# Reshaping a minibinder for D-aminoacyl-tRNA deacylase

Our target is D-aminoacyl-tRNA deacylase from Exiguobacterium sibiricum.

Target sequence: MRVVLQRVKEASVTVEGTVAGQIDQGFLLLVGVTHDDTLEQVNWLADKIAGLRVFEDEEERMNRSLQDVEGKILSVSQFTLYGDVKKGRRPAFTEAAKPDVANELYEAFNARLRQQGIIVETGQFGAMMDVALVNDGPVTLILEK

Starting binder: GLEVETFPDGRVRMRFDDNPEAAEDDEDAENAFEIIIEALEAANQIQAKRRGLRKGFLETIKA

Here is the predicted structure of the unmutated complex.
Amino acid sequence: MRVVLQRVKEASVTVEGTVAGQIDQGFLLLVGVTHDDTLEQVNWLADKIAGLRVFEDEEERMNRSLQDVEGKILSVSQFTLYGDVKKGRRPAFTEAAKPDVANELYEAFNARLRQQGIIVETGQFGAMMDVALVNDGPVTLILEK
Amino acid sequence: GLEVETFPDGRVRMRFDDNPEAAEDDEDAENAFEIIIEALEAANQIQAKRRGLRKGFLETIKA
Repeated sequence: MRVVLQRVKEASVTVEGTVAGQIDQGFLLLVGVTHDDTLEQVNWLADKIAGLRVFEDEEERMNRSLQDVEGKILSVSQFTLYGDVKKGRRPAFTEAAKPDVANELYEAFNARLRQQGIIVETGQFGAMMDVALVNDGPVTLILEK
Repeated sequence: GLEVETFPDGRVRMRFDDNPEAAEDDEDAENAFEIIIEALEAANQIQAKRRGLRKGFLETIKA
């Protein structure tokens, strides 16, 4: 499982001209799931993200979590994050992972974040999506496995 | 495919198809991770300049 996390002042996802999900302060997550991913890996990454202290406190130290600032998550599935990982064969779509299996793991990831009291907005799995964001400082994280 | 744009004010726009069947044989889909990271880093650099470079925090965490 690979997640690109961007701290944002705001972000939205639009599907066919209609806003599917929108947040103010928080994280945009771009979430890639492979056929080799497990629920254990999904839960590990969700818990890691929920616990990240990447917001400044009154002394400008990174001591606050997303929950401390009442931030939200915009979670957007993007299978293309793994486009180059499967060199020398077709993507695993044909033999091991099916879209419905990938969606189940992606939904479990979002559910794990929600279970911790985080508001999670989403796009539409498998759709053509337009994502817009305003970065909140240079906080970009790449989380794998 | 994948379209990514970073504006001069530091906003970022992306457009992509999350349907594996529609993205087969697409070179931009194969390079999506690098394209997205470059766009986010470009936006982060614009924001750092506007802040007078007082804080730059870019971190890559690989487990």

Every structure and every effect of a substitution here is inferred from computational prediction, not measured.

## 1. p.Lys62His

We begin with p.Lys62His, and predicted binding is essentially unchanged. In the binder's third strand, lysine only grazes target Glu144, whereas histidine hydrogen-bonds to it. Lost loop contacts with target Phe79 may offset that gain. We keep the starting design.

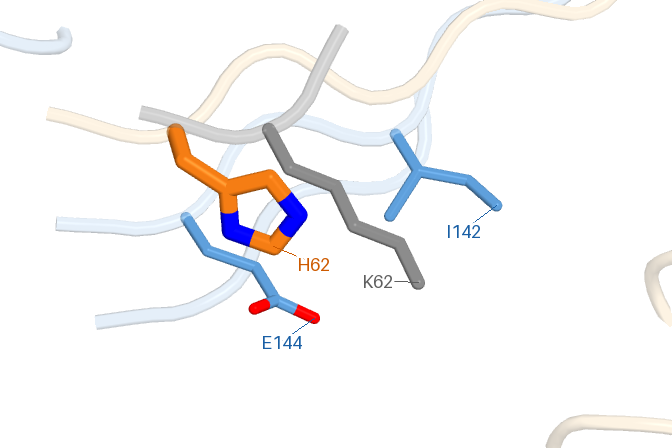
Here is p.Lys62His near target Ile142 and Glu144, with the old side chain gray, the new one orange and target residues blue. The close-ups each come from a single predicted structure, whose polar contacts are dashed; a bond that most other predictions lack is treated as absent in the text.

## 2. p.Arg13Lys and p.Ala29Tyr

Together, p.Arg13Lys and p.Ala29Tyr are predicted to be slightly helpful. In the binder's second strand, position 13 trades a salt bridge with target Asp130 for contact with Ala132. In its helix, tyrosine rests against target Thr80 as alanine did, perhaps covering more surface. We cannot divide the credit, and both carry forward.

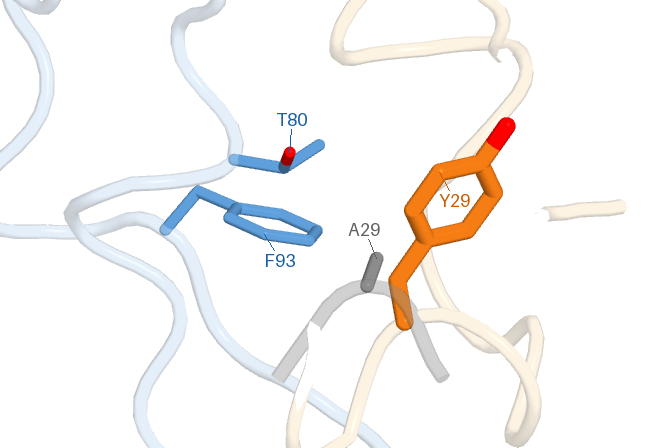
We see p.Ala29Tyr beside target Thr80 and Phe93.

## 3. p.Val12Phe and p.Arg15Tyr

With p.Val12Phe and p.Arg15Tyr, predicted binding stays about the same. Binder position 12 keeps its backbone hydrogen bond and packing with target Leu133. Along the same strand, Tyr15 gives up the salt bridge to target Asp130 but still lies against it and Met128. Preserved strand pairing may explain the tolerance. Neither substitution is kept.

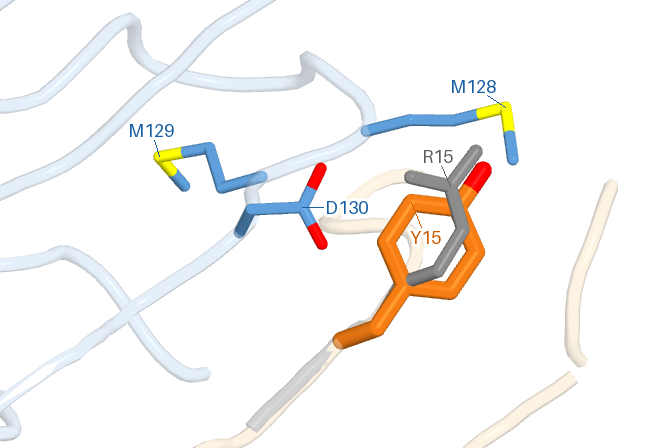
This is p.Arg15Tyr with target Met128, Met129 and Asp130.

## 4. p.Pro20Leu

Next, p.Pro20Leu is predicted to be harmless, without real benefit. Proline in this binder loop touches target Phe79, and leucine also reaches Phe93. But binder Ala23 loses that same ring, so hydrophobic contact may simply be redistributed. Proline stays.

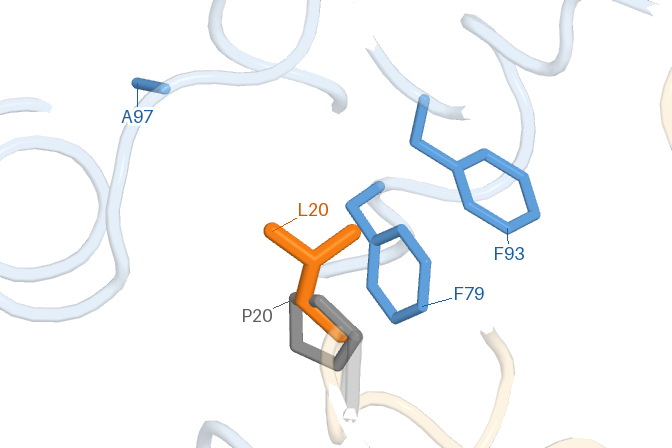
Target Phe79, Phe93 and Ala97 accompany p.Pro20Leu.

## 5. p.Asp18Trp and p.Ala43Tyr

Combining p.Asp18Trp and p.Ala43Tyr greatly reduces predicted binding. The binder's loop residue Asp18 normally hydrogen-bonds to target Ser77 and the backbone of Phe79, Gly126 and Ala127, while its helical Ala43 sits against target Asn135. The variant cannot be placed reliably, so its contacts are unknown. Tryptophan plausibly disrupts the polar network, though tyrosine could also crowd its site. We discard both.

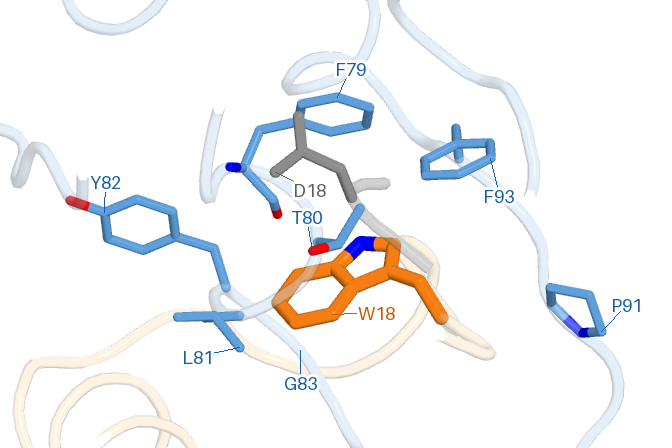
For p.Asp18Trp, the old binder is overlaid on the new pose near target Phe79, Tyr82 and Phe93.

## 6. p.Phe16Val and p.Phe33Asp

The pair p.Phe16Val and p.Phe33Asp is predicted to be harmful. Valine preserves the second strand's backbone bond to target Met129 but loses the ring's packing against Val76, Gln78, Met129 and Val131. On the binder's helix, aspartate gains a salt bridge to target Arg2 while abandoning Val4, Leu81 and Ile142. The pose also shifts. Lost packing at either site could be responsible, and we drop the pair.

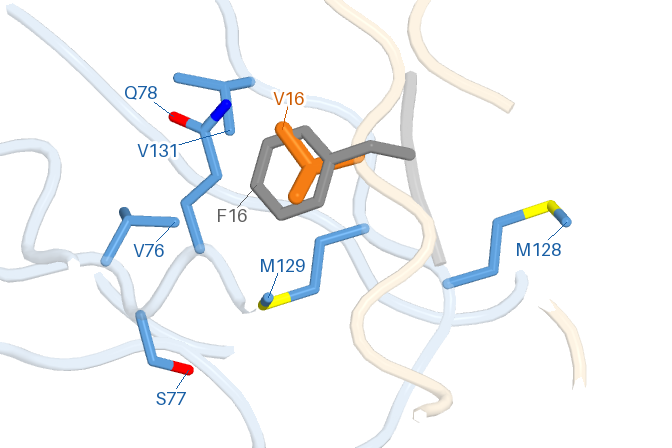
Here p.Phe16Val appears with target Val76, Gln78, Met129 and Val131.

## 7. p.Ala43Ser and p.Gln47Val

Now come p.Ala43Ser and p.Gln47Val, and predicted binding is improved. These sit a turn apart on the binder's helix. Serine turns alanine's simple contact with target Asn135 into a hydrogen bond. Valine leans on that same asparagine, where glutamine touched target Gly137, and binder Ala48 now meets target Pro138. Compact side chains may fit this surface more snugly. The pair joins the best design so far.

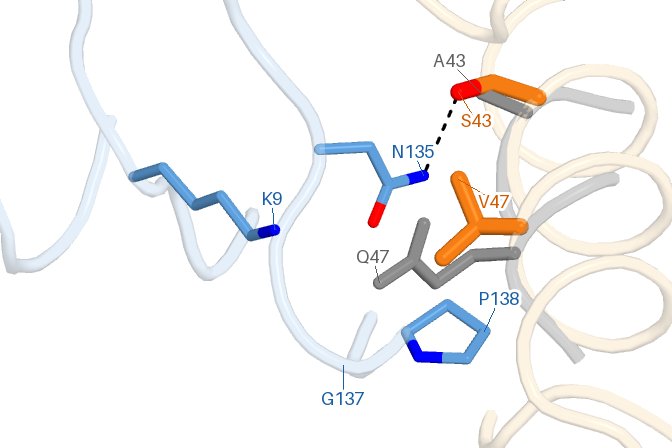
We see p.Gln47Val and p.Ala43Ser with target Lys9, Asn135, Gly137 and Pro138.

## 8. p.Arg15Tyr and p.Arg51Gln

After p.Arg15Tyr and p.Arg51Gln, predicted binding is sharply reduced. Beforehand, binder Arg15 forms a salt bridge with target Asp130, and the helix's Arg51 hydrogen-bonds to the backbone of target Gly137, despite lying near the positive target Arg7. Afterwards, no trustworthy arrangement emerges. Tyrosine was tolerated in step 3, so suspicion falls on position 51 or on losing both arginines together. Neither substitution survives.

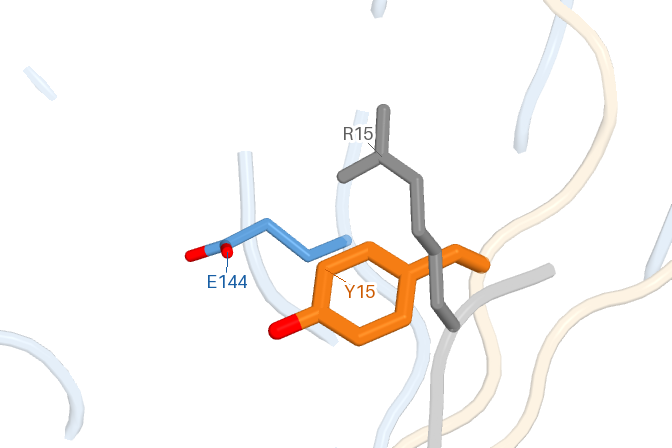
Target Glu144 is drawn with p.Arg15Tyr, the old binder superimposed on the new pose.

## 9. p.Tyr29Asp and p.Asn44Asp

Introducing p.Tyr29Asp and p.Asn44Asp is predicted to be very harmful. In the best design so far, Tyr29 covers target Thr80, while binder Asn44 hydrogen-bonds to target Asn135 and Thr140 and touches Pro138. The new placement is too uncertain to interpret. Aspartate lacks asparagine's side-chain hydrogen-bond donor, and burying charge at either helical site could be costly. We leave both behind.

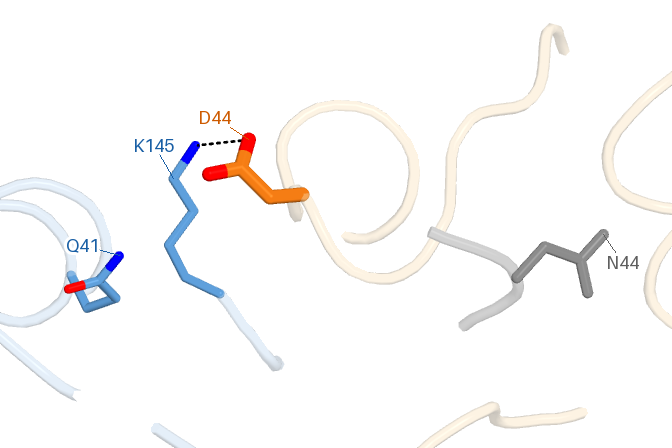
This overlay of the old binder on the new pose shows p.Asn44Asp with target Gln41 and Lys145.

## 10. p.Phe16Met

On its own, p.Phe16Met improves predicted binding. Methionine retains the contact with target Gln78 and the backbone bond to Met129, and binder Asp18 gains a hydrogen bond to the target's Gln78 backbone. Yet methionine touches less than phenylalanine did, so contacts do not fully explain this. Perhaps a flexible chain fits more easily while keeping the reach that valine lacks. We carry it forward.

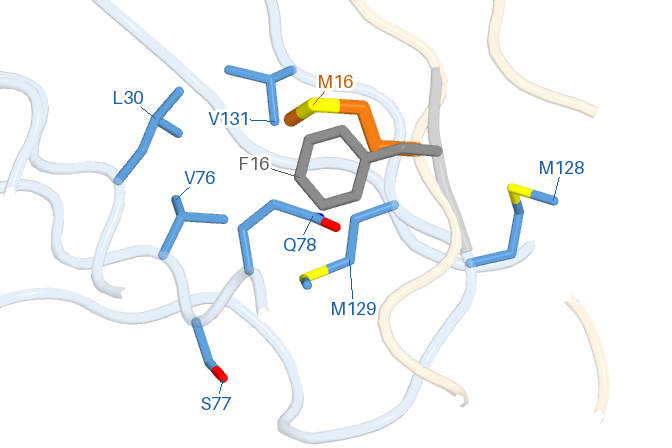
Around p.Phe16Met are target Val76, Gln78, Met129 and Val131.

## 11. p.Glu30Ala and p.Glu59Ala

Making p.Glu30Ala and p.Glu59Ala together is predicted to be helpful. On the binder's helix, Glu30 only skims a target loop; alanine makes a backbone hydrogen bond to that loop's Asp84 and nestles against its Val85 and Pro91. Binder position 59 keeps its strand pairing with target Thr140 and Ile142. Removing bulk and negative charge near the target's Asp84 may allow a closer approach, although neither substitution is tested alone. Both are kept.

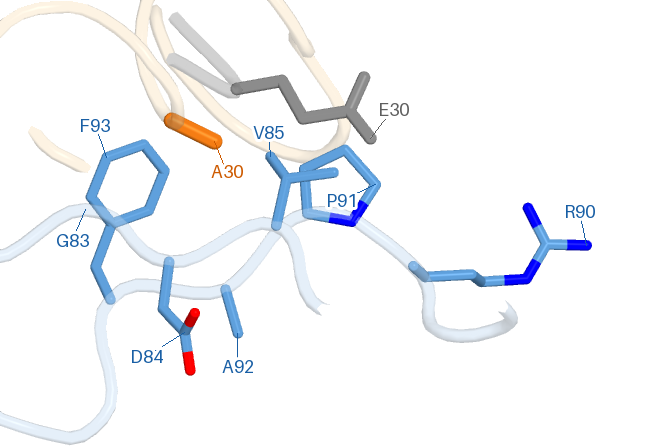
Here is p.Glu30Ala beside target Asp84, Val85 and Pro91.

## 12. p.Ala63Gln

With p.Ala63Gln, predicted binding is effectively unchanged. The binder's terminal residue still touches target Trp44 and pairs its backbone with Glu144, and glutamine additionally reaches target Lys145. Extra contact between chain ends may be worth little. We stay with alanine.

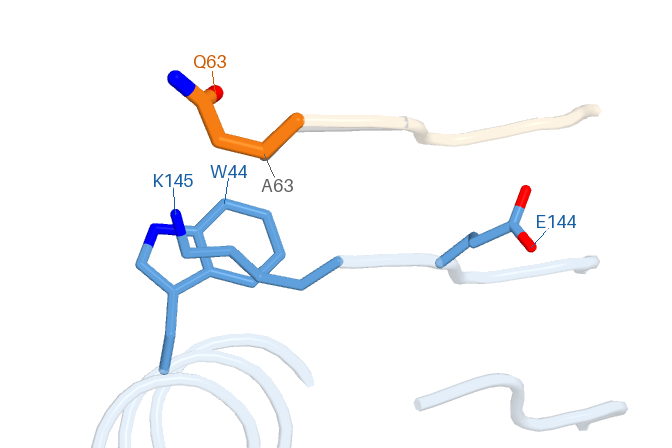
Target Trp44, Glu144 and Lys145 appear with p.Ala63Gln.

## 13. p.Arg15Tyr and p.Ala30Leu

Pairing p.Arg15Tyr with p.Ala30Leu reduces predicted binding. Tyrosine again forfeits the salt bridge to target Asp130. Leucine adds a backbone bond to target Val85 and exchanges Pro91 for Ala92, but binder Ala23 and Tyr29 lose target Phe93, and binder Pro20 loses target Pro99. The larger residue may disturb neighbouring packing, and the missing charge may contribute. We keep neither.

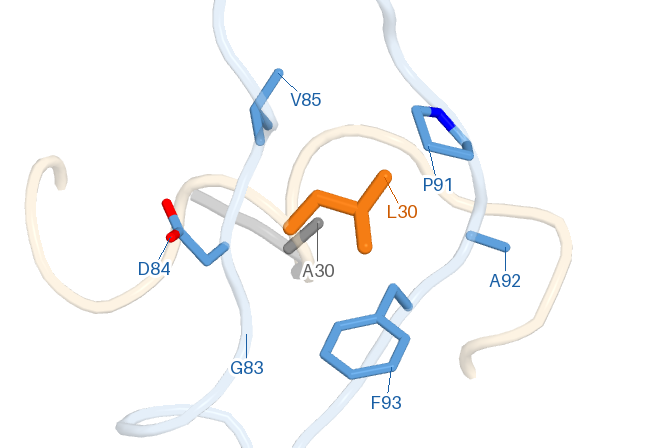
We see p.Ala30Leu with target Val85, Pro91, Ala92 and Phe93.

## 14. p.Ala23Leu and p.Lys62Asn

The combination of p.Ala23Leu and p.Lys62Asn is predicted to be strongly harmful. In the binder's loop, leucine touches target Phe79 and Phe93 just as alanine did, but binder Pro20 and Tyr29 part from target Pro99 and Phe93, respectively. Binder Lys62 by now forms a salt bridge with target Glu144, which asparagine scarcely reaches. Crowding, lost charge pairing or both could explain the fall, and we reject the pair.

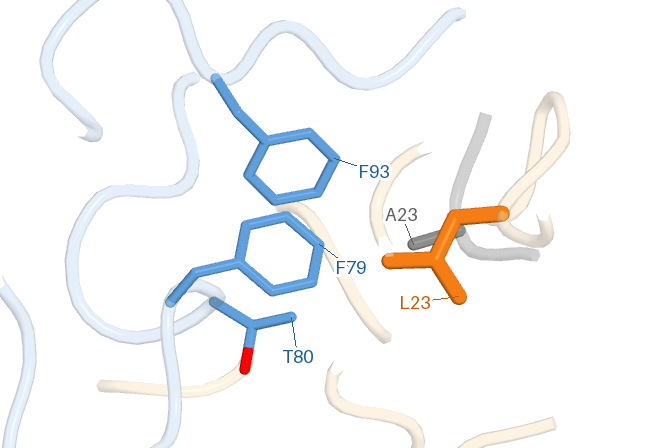
This is p.Ala23Leu near target Phe79, Thr80 and Phe93.

## What this target wants

The best design overall comes from step 11, with predicted binding greatly improved over the start and a confidently modelled interface. It carries p.Arg13Lys, p.Phe16Met, p.Ala29Tyr, p.Glu30Ala, p.Ala43Ser, p.Gln47Val and p.Glu59Ala.

Final binder: GLEVETFPDGRVKMRMDDNPEAAEDDEDYANAFEIIIEALEASNQIVAKRRGLRKGFLATIKA

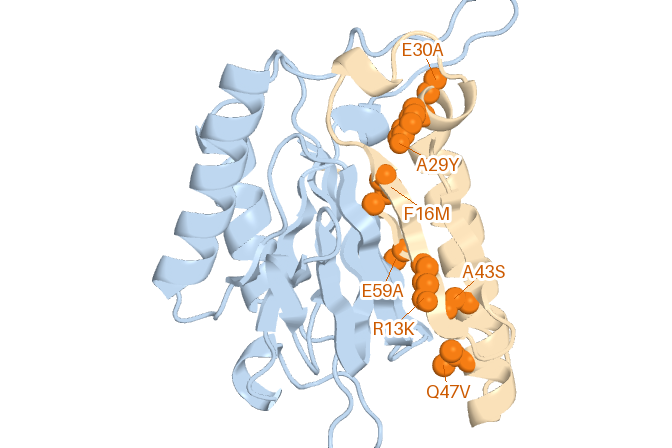
The whole final complex shows the target in pale blue and the binder in pale orange, with side chains that differ from the start as orange spheres.

The predictions favor a binder that pairs backbones along two target stretches: its second strand with Met129 to Leu133, and its third with Pro138 to Glu144. On the binder's helix, hydrophobic Phe33, Ile36 and Ile37 cover target Val4, Leu30 and Ile142.

Within that binder framework, they favor flexible methionine at 16, the only gain isolated by a single substitution. Paired substitutions point to small residues at 23 and 30, tyrosine at 29, compact valine at 47, and hydrogen bonding from Asp18, Ser43 and Asn44. They also support retaining positive residues at 51 and 62 and, less clearly, at 15.

With the caution that these changes also came in pairs, the predictions disfavor bulk at binder positions 18, 23, 30 and 43, a short branched residue at 16, and aspartate at 29, 33 or 44.